A methionine at the end of a helix sits in the middle of this binding site, with exposed backbone and a run of strands beside it. The target is Prp, a ribosomal processing cysteine protease from Catenibacterium, and the binder is a nanobody. Every structure and binding effect described here is computed, and none has been measured.

Target sequence: MTHVDVVYHAGQIQSIKVEGHAGQDEYGKDLACAGISTAVVGIYNMLEAKGFMKDGNLANVESGYSYFEIFNNREDYQIILETLLKILETVEYSYEQYVKINTREV

Starting nanobody: EVQLVESGGGLVQAGGSLRLSCAASGSIFRFNNLRWYRQAPGKQRELVASISSRNTTYYVDSVKGRFTISRDNAENTLYLQMNSLKPEDTAVYYCWDFDVKDPGVDYWGQGTQVTVSS

A model of the two together, with the target as the first chain:
Amino acid sequence: MTHVDVVYHAGQIQSIKVEGHAGQDEYGKDLACAGISTAVVGIYNMLEAKGFMKDGNLANVESGYSYFEIFNNREDYQIILETLLKILETVEYSYEQYVKINTREV
Amino acid sequence: EVQLVESGGGLVQAGGSLRLSCAASGSIFRFNNLRWYRQAPGKQRELVASISSRNTTYYVDSVKGRFTISRDNAENTLYLQMNSLKPEDTAVYYCWDFDVKDPGVDYWGQGTQVTVSS
Repeated sequence: MTHVDVVYHAGQIQSIKVEGHAGQDEYGKDLACAGISTAVVGIYNMLEAKGFMKDGNLANVESGYSYFEIFNNREDYQIILETLLKILETVEYSYEQYVKINTREV
Repeated sequence: EVQLVESGGGLVQAGGSLRLSCAASGSIFRFNNLRWYRQAPGKQRELVASISSRNTTYYVDSVKGRFTISRDNAENTLYLQMNSLKPEDTAVYYCWDFDVKDPGVDYWGQGTQVTVSS
């Protein structure tokens, strides 16, 4: 089961955590994990290219953990992270038994 | 728990060089973006440089071209090569990491003093 935790502040994304996307041995699970892994790496690369490491936390563990946190917000960071969330929601819709997305406002 | 230990500070004349090291204990160092901060007396702690897990770097304008941040993931060590030092570089230098398991938790070293005399 992949867990996605999204934290909002004042209606904007503050952080996204994705963990547990290393799965085994179930029909459709490999497809969900591959989709999630590609998405988080692509978003990591895009944020890095935009200089996000000065404005937030980035972590990516190939064994199934990714984290994005904004300290100093920018509109492009929001668009990029909203894009990641939409991709994860698309995977959740198609593979709901393998993905759970939780959101909270702080 | 992550522990960070800075070293390599000291007294140096303007125009000189120092290499700071930050040794980390902990299993996740190689996955995180890492940073050097500094704090001059009576001033707020300020970002100096950052480095991603893929070695993409950022520097504040005041040190760009003079300082080089690097990391050795095999040794869990972060470095700051400081060249062409100026009196305004005088500060306590801190390395910084965060807890991947609890990302709201930051880790700071105890700091290493750098003093640049004119």

Residues are numbered sequentially along each chain, without an antibody numbering scheme. The methionine is the target's M53. Each candidate adds mutations to the working design, the best nanobody so far, which at first is the starting sequence.

What is the expected effect of N33S/T56L/F98L on binding?

Prediction: Binding is expected to diminish greatly, and the candidate has no reliable pose. In the working design, N33 in CDR1 hydrogen-bonds to the backbone of the target's M53, G56 and L58. T56 in CDR2 hydrogen-bonds to the target's E48 and rests against E48 and M53, while F98 in CDR3 lies on the target's N57. Serine has less reach than asparagine, and leucine offers neither a hydroxyl nor a ring. Any of these losses could matter, and all three mutations are dropped.

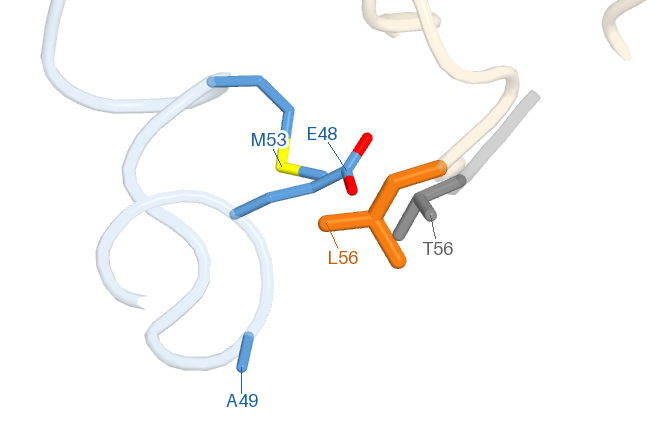
T56L laid onto the earlier pose near target E48, A49 and M53, with the old side chain gray, the new one orange and target residues blue. The close-ups each come from a single predicted structure, whose polar contacts are dashed; the discussion ignores those that don't recur across predictions.

How would you summarise the binding consequence of N33G/S50I/K101L/P103V?

Prediction: Much reduced binding, with no dependable model of the complex. Glycine removes the amide of the binder's N33, and isoleucine adds bulk where S50 in CDR2 meets the target's M53. In CDR3, K101 only grazes the target's Y65, and P103 leans on the target's Y67. The lost amide and the added bulk are plausible causes, but this candidate cannot separate them from the CDR3 changes. The working design stays.

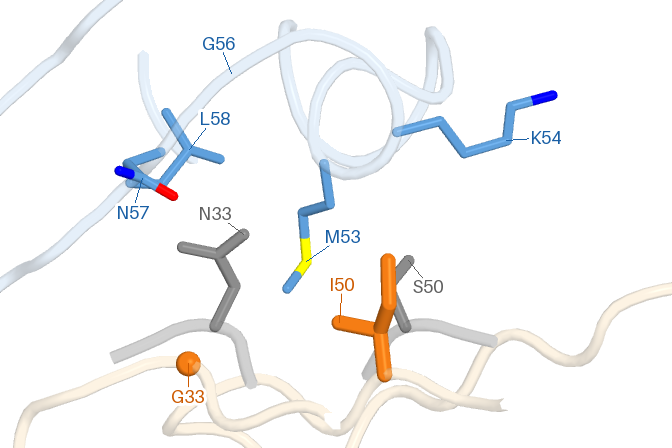
N33G and S50I near target M53, K54, G56, N57 and L58.

Does F98L alone build on or undermine what the working design does against the target?

Prediction: It undermines the modelled binding severely, leaving no convincing pose. The binder's F98 lies against the target's N57, and although leucine is also hydrophobic, it lacks the broad, flat face of a phenyl ring. That shape probably matters here. The mutation is set aside, and it is damaging enough to account for the first candidate's result by itself.

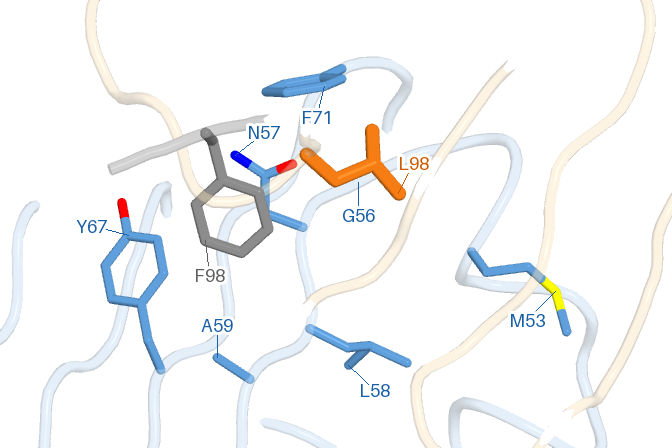
F98L laid onto the earlier pose, with target N57, L58, A59 and Y67 among the residues drawn.

How would binding shift if the nanobody took on S50I alone?

Prediction: It would likely weaken a great deal, and the complex cannot be modelled with confidence. Isoleucine might seem a natural partner for the target's M53, which the binder's S50 touches. However, serine is small, and a side chain that branches close to the backbone may crowd the methionine. The working design keeps S50.

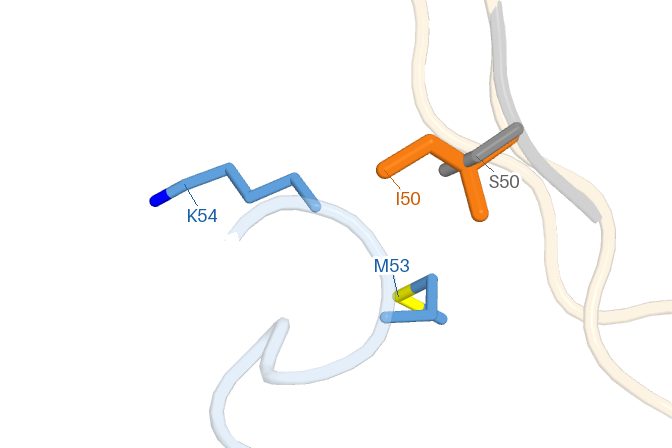
S50I laid onto the earlier pose beside target M53 and K54.

Does the R35E/S53D/Y58L candidate hold onto the target as well as before?

Prediction: No, it is expected to hold on far less well, and no clear pose emerges. The binder's R35, in CDR1, hydrogen-bonds to the backbone of the target's M53 and G56 and lies against F71. Arginine can donate hydrogen bonds to backbone carbonyls, which glutamate cannot. In CDR2, S53 hydrogen-bonds to the target's Y44, and Y58 rests on the target's K54. The charge reversal is a reasonable suspect, but it is not tested alone, and none of the three is kept.

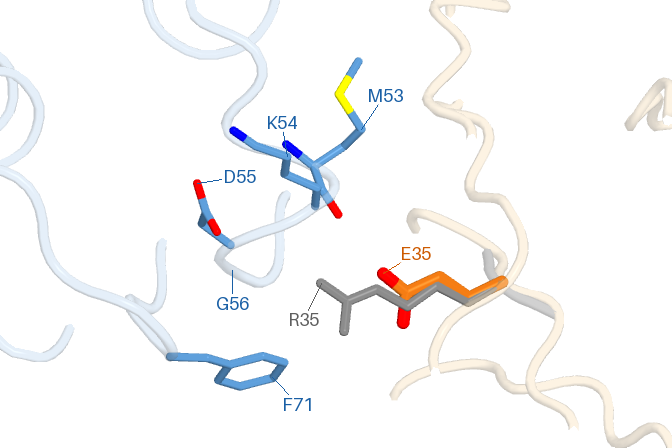
R35E laid onto the earlier pose near target M53, G56 and F71.

Is S50Y/W96T/P103L harmful or helpful?

Prediction: Harmful to modelled binding, apparently, and the pose is uncertain. Tyrosine puts a large ring at binder position 50, next to the target's M53. Threonine replaces W96 in CDR3, which covers the target's N57 and F71, and leucine replaces the proline that touches the target's Y67. Crowding at position 50 would fit the S50I result, though the other mutations may contribute. The working design is unchanged.

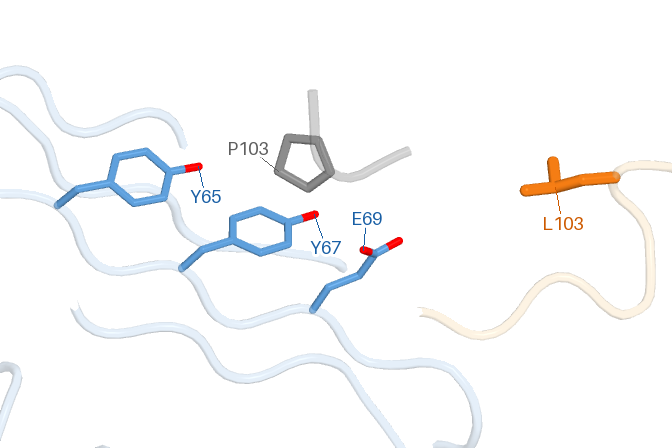
P103L laid onto the earlier pose near target Y65, Y67 and E69.

What effect on binding is expected from S50L?

Prediction: It is expected to diminish binding, though less drastically than S50I, and it gives no trustworthy pose. Leucine branches farther from the backbone than isoleucine, which may ease the fit beside the target's M53. It is still much larger than serine, and it is not adopted.

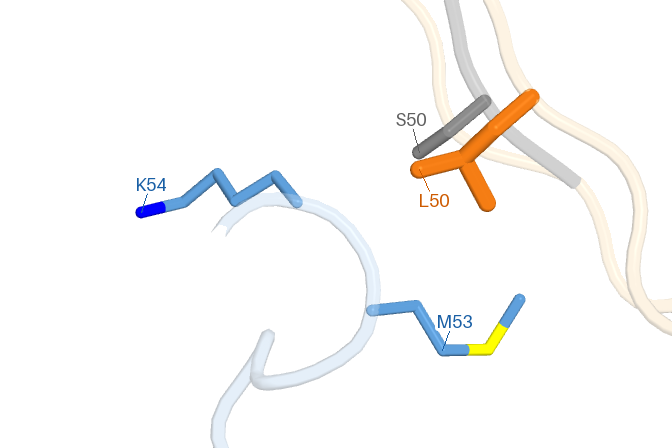
S50L beside target M53 and K54.

In brief, what is the binding consequence of S50E?

Prediction: Sharply reduced binding, again without a settled pose. Glutamate could in principle pair with the target's nearby K54, but it also brings length and charge to the spot where serine meets M53. Hydrophobic and charged replacements both fare worse, so limited room is the simplest inference. Serine stays.

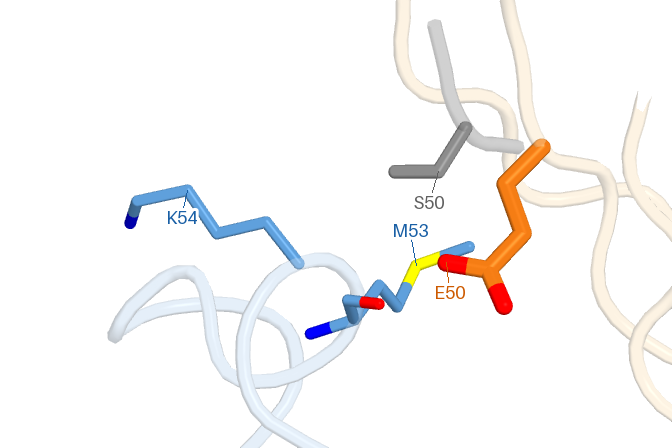
S50E beside target M53 and K54.

Does N33D build on or undermine the working design's hold on the target?

Prediction: It badly undermines the computed binding, and no reliable complex results. Aspartate is nearly the same shape as asparagine, but it swaps the amide NH2 for a charged oxygen. The binder's N33 bonds to the backbone of the target's M53, G56 and L58, so the likely problem is a lost donor and a negative charge facing carbonyl oxygens. N33 is retained.

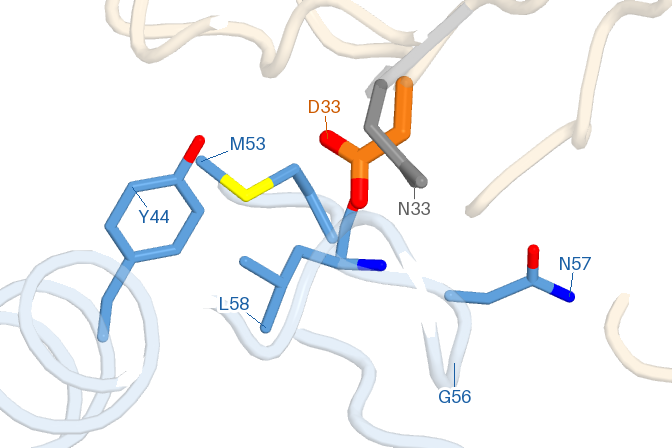
N33D laid onto the earlier pose near target M53, G56, N57 and L58.

How would binding shift with F31Y/W96D/V100P/K101E?

Prediction: It would probably strengthen, and this candidate becomes the working design. In CDR1, Y31 lies on the target's N60 and V61, as phenylalanine did. In CDR3, D96 gives up the tryptophan's contacts with the target's N57 and F71 and makes no lasting ones of its own. P100 loses valine's backbone hydrogen bond to the target's Y65 but nestles against both Y65 and Y67. Where lysine only brushed Y65, E101 forms a salt bridge with the target's K17, although it also comes near the like-charged E19.

Unchanged binder residues adjust too. N33 now touches the target's N57, R35 hydrogen-bonds to it, and R54 forms a salt bridge with the target's E48, while P103 leaves Y67. The new charge pairs and the proline's fit may outweigh the losses, but no single mutation can take the credit.

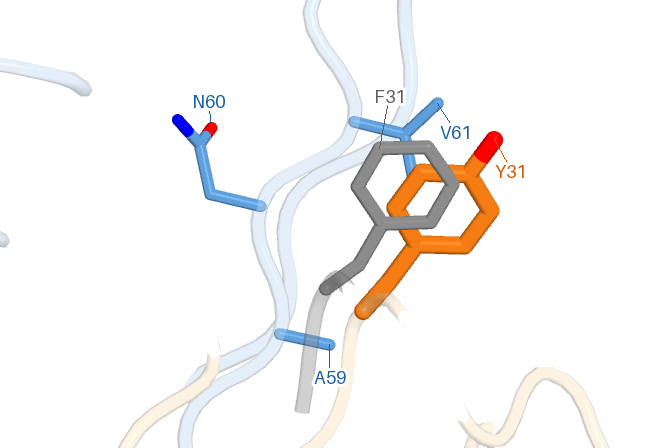
F31Y near target A59, N60 and V61.

With N33D added to this new working design, does the nanobody hold on as well as before?

Prediction: No, it is expected to hold on much less well, with no credible pose. The binder's N33 now rests on the target's N57 and still bonds to the backbone of M53, G56 and L58. The same result in two backgrounds supports the idea that this site needs a neutral amide able to donate hydrogen bonds. The mutation is dropped.

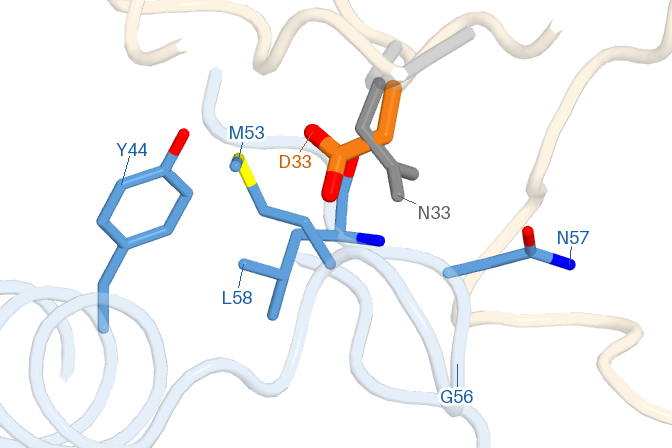
N33D laid onto the working design's pose near target M53, G56, N57 and L58.

Is F98L helpful or harmful in the current background?

Prediction: Very harmful to modelled binding, apparently, and the pose becomes unreliable. In this working design, the binder's F98 spreads across the target's N57, L58, A59 and Y67. Leucine probably cannot cover that patch or meet the tyrosine as an aromatic ring can. F98 stays.

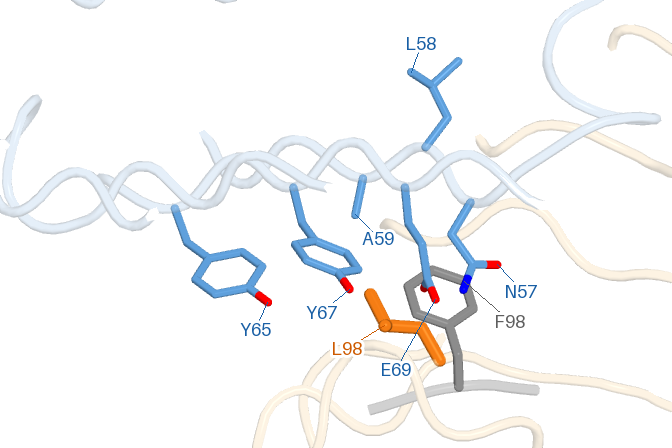
F98L near target N57, L58, A59 and Y67.

What is I28N expected to do to binding?

Prediction: It is expected to enhance binding, and it joins the working design. The binder's I28, in CDR1, rests against the target's Y65, whereas asparagine hydrogen-bonds to that residue. Tyrosine offers a polar hydroxyl as well as a ring, and a small amide seems to suit this side of it better than a hydrocarbon does. Because the mutation is made alone, the gain can be assigned to it.

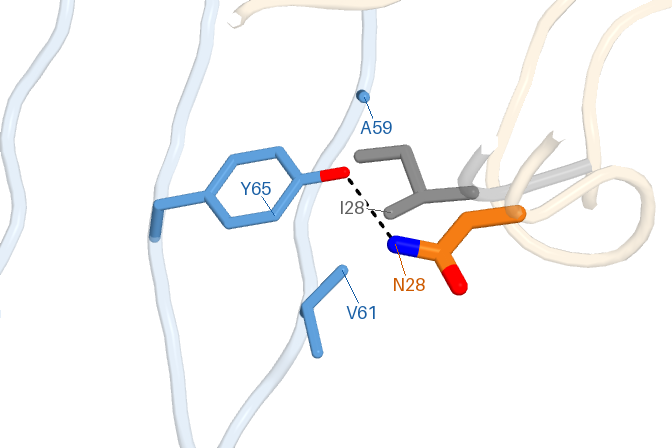
I28N near target A59, V61 and Y65.

How would you summarise the consequence of Y58H for binding?

Prediction: Essentially unaltered binding. Histidine at binder position 58 lies against the target's K54 just as tyrosine does, which suggests that either ring can support the lysine's long side chain. With no clear gain, the working design keeps Y58.

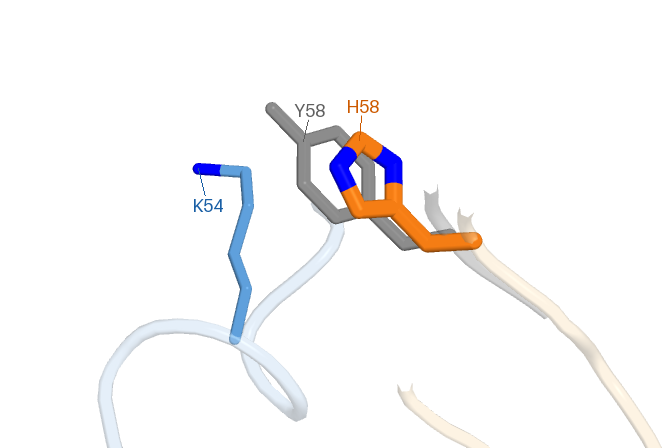
Y58H beside target K54.

Does L34M/N55G/T57A build on or undermine what the working design already does?

Prediction: It builds on it, with better modelled binding, and all three mutations are carried forward. Binder position 34 is in CDR1, and positions 55 and 57 are in CDR2. None touches the target consistently before or after, so contacts do not explain the gain. An effect on loop shape or the nanobody's internal packing is possible, but remains a guess.

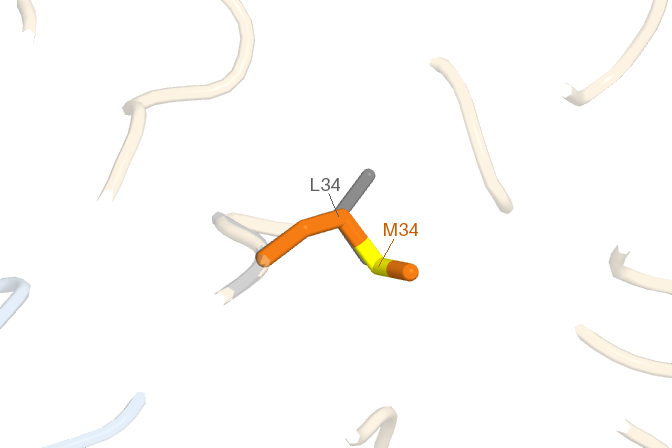
L34M, with no target residue close enough to be drawn.

How would binding shift if the nanobody took on N28Q/Y58H/F98L/P100L?

Prediction: It would likely weaken greatly, and no dependable pose is found. Glutamine lengthens the binder side chain that hydrogen-bonds to the target's Y65, and leucine replaces the rigid P100 against Y65 and Y67. Y58H made little difference alone, whereas F98L was severely damaging both times it was tried alone. Losing that ring could therefore explain the result, which leaves the effects of N28Q and P100L unknown. The candidate is discarded.

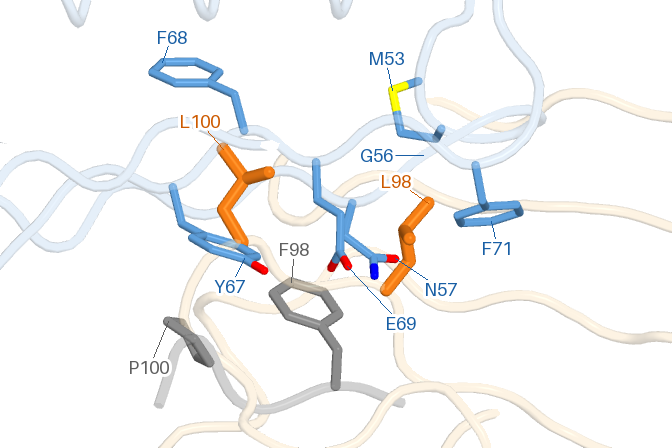
P100L and F98L laid onto the earlier pose, with target N57, Y67 and E69 among the residues drawn.

The best design overall is the starting nanobody with I28N/F31Y/L34M/N55G/T57A/W96D/V100P/K101E. Its predicted binding is far better than the start's, and its interface is modelled with confidence.

Final nanobody: EVQLVESGGGLVQAGGSLRLSCAASGSNFRYNNMRWYRQAPGKQRELVASISSRGTAYYVDSVKGRFTISRDNAENTLYLQMNSLKPEDTAVYYCDDFDPEDPGVDYWGQGTQVTVSS

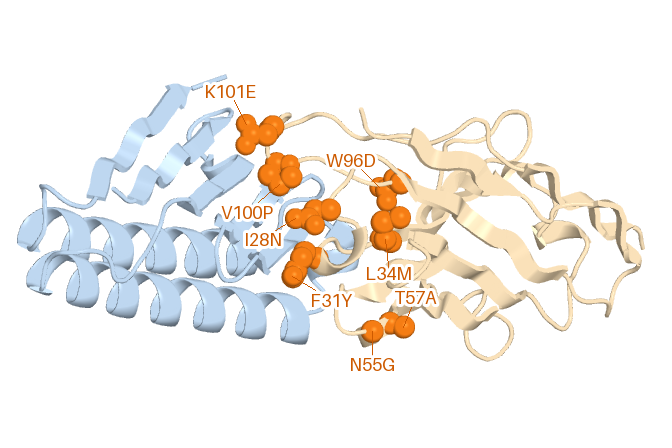
The final complex, with the target pale blue, the binder pale orange and side chains that differ from the start as orange spheres.

The predictions favor a binder that fits closely around the target's M53 and the stretch from G56 to A59. That means a neutral amide at binder position 33 for the exposed backbone, a small serine at 50 beside the methionine, and an aromatic ring at 98 over N57, L58, A59 and Y67. The binder's R35 also bonds to that backbone, and its CDR2 residues S52, S53 and R54 supply polar contacts to the target's Y44, N45 and E48, though none is tested alone.

Around this core, the models favor asparagine at binder position 28 for the target's Y65, and accept tyrosine or histidine at 58 against the target's K54. Proline at 100, against the target's Y65 and Y67, and glutamate at 101, paired with its K17, are supported only as part of a group. They point away from aspartate at binder position 33, leucine at 98, and larger side chains at 50, whether hydrophobic or charged.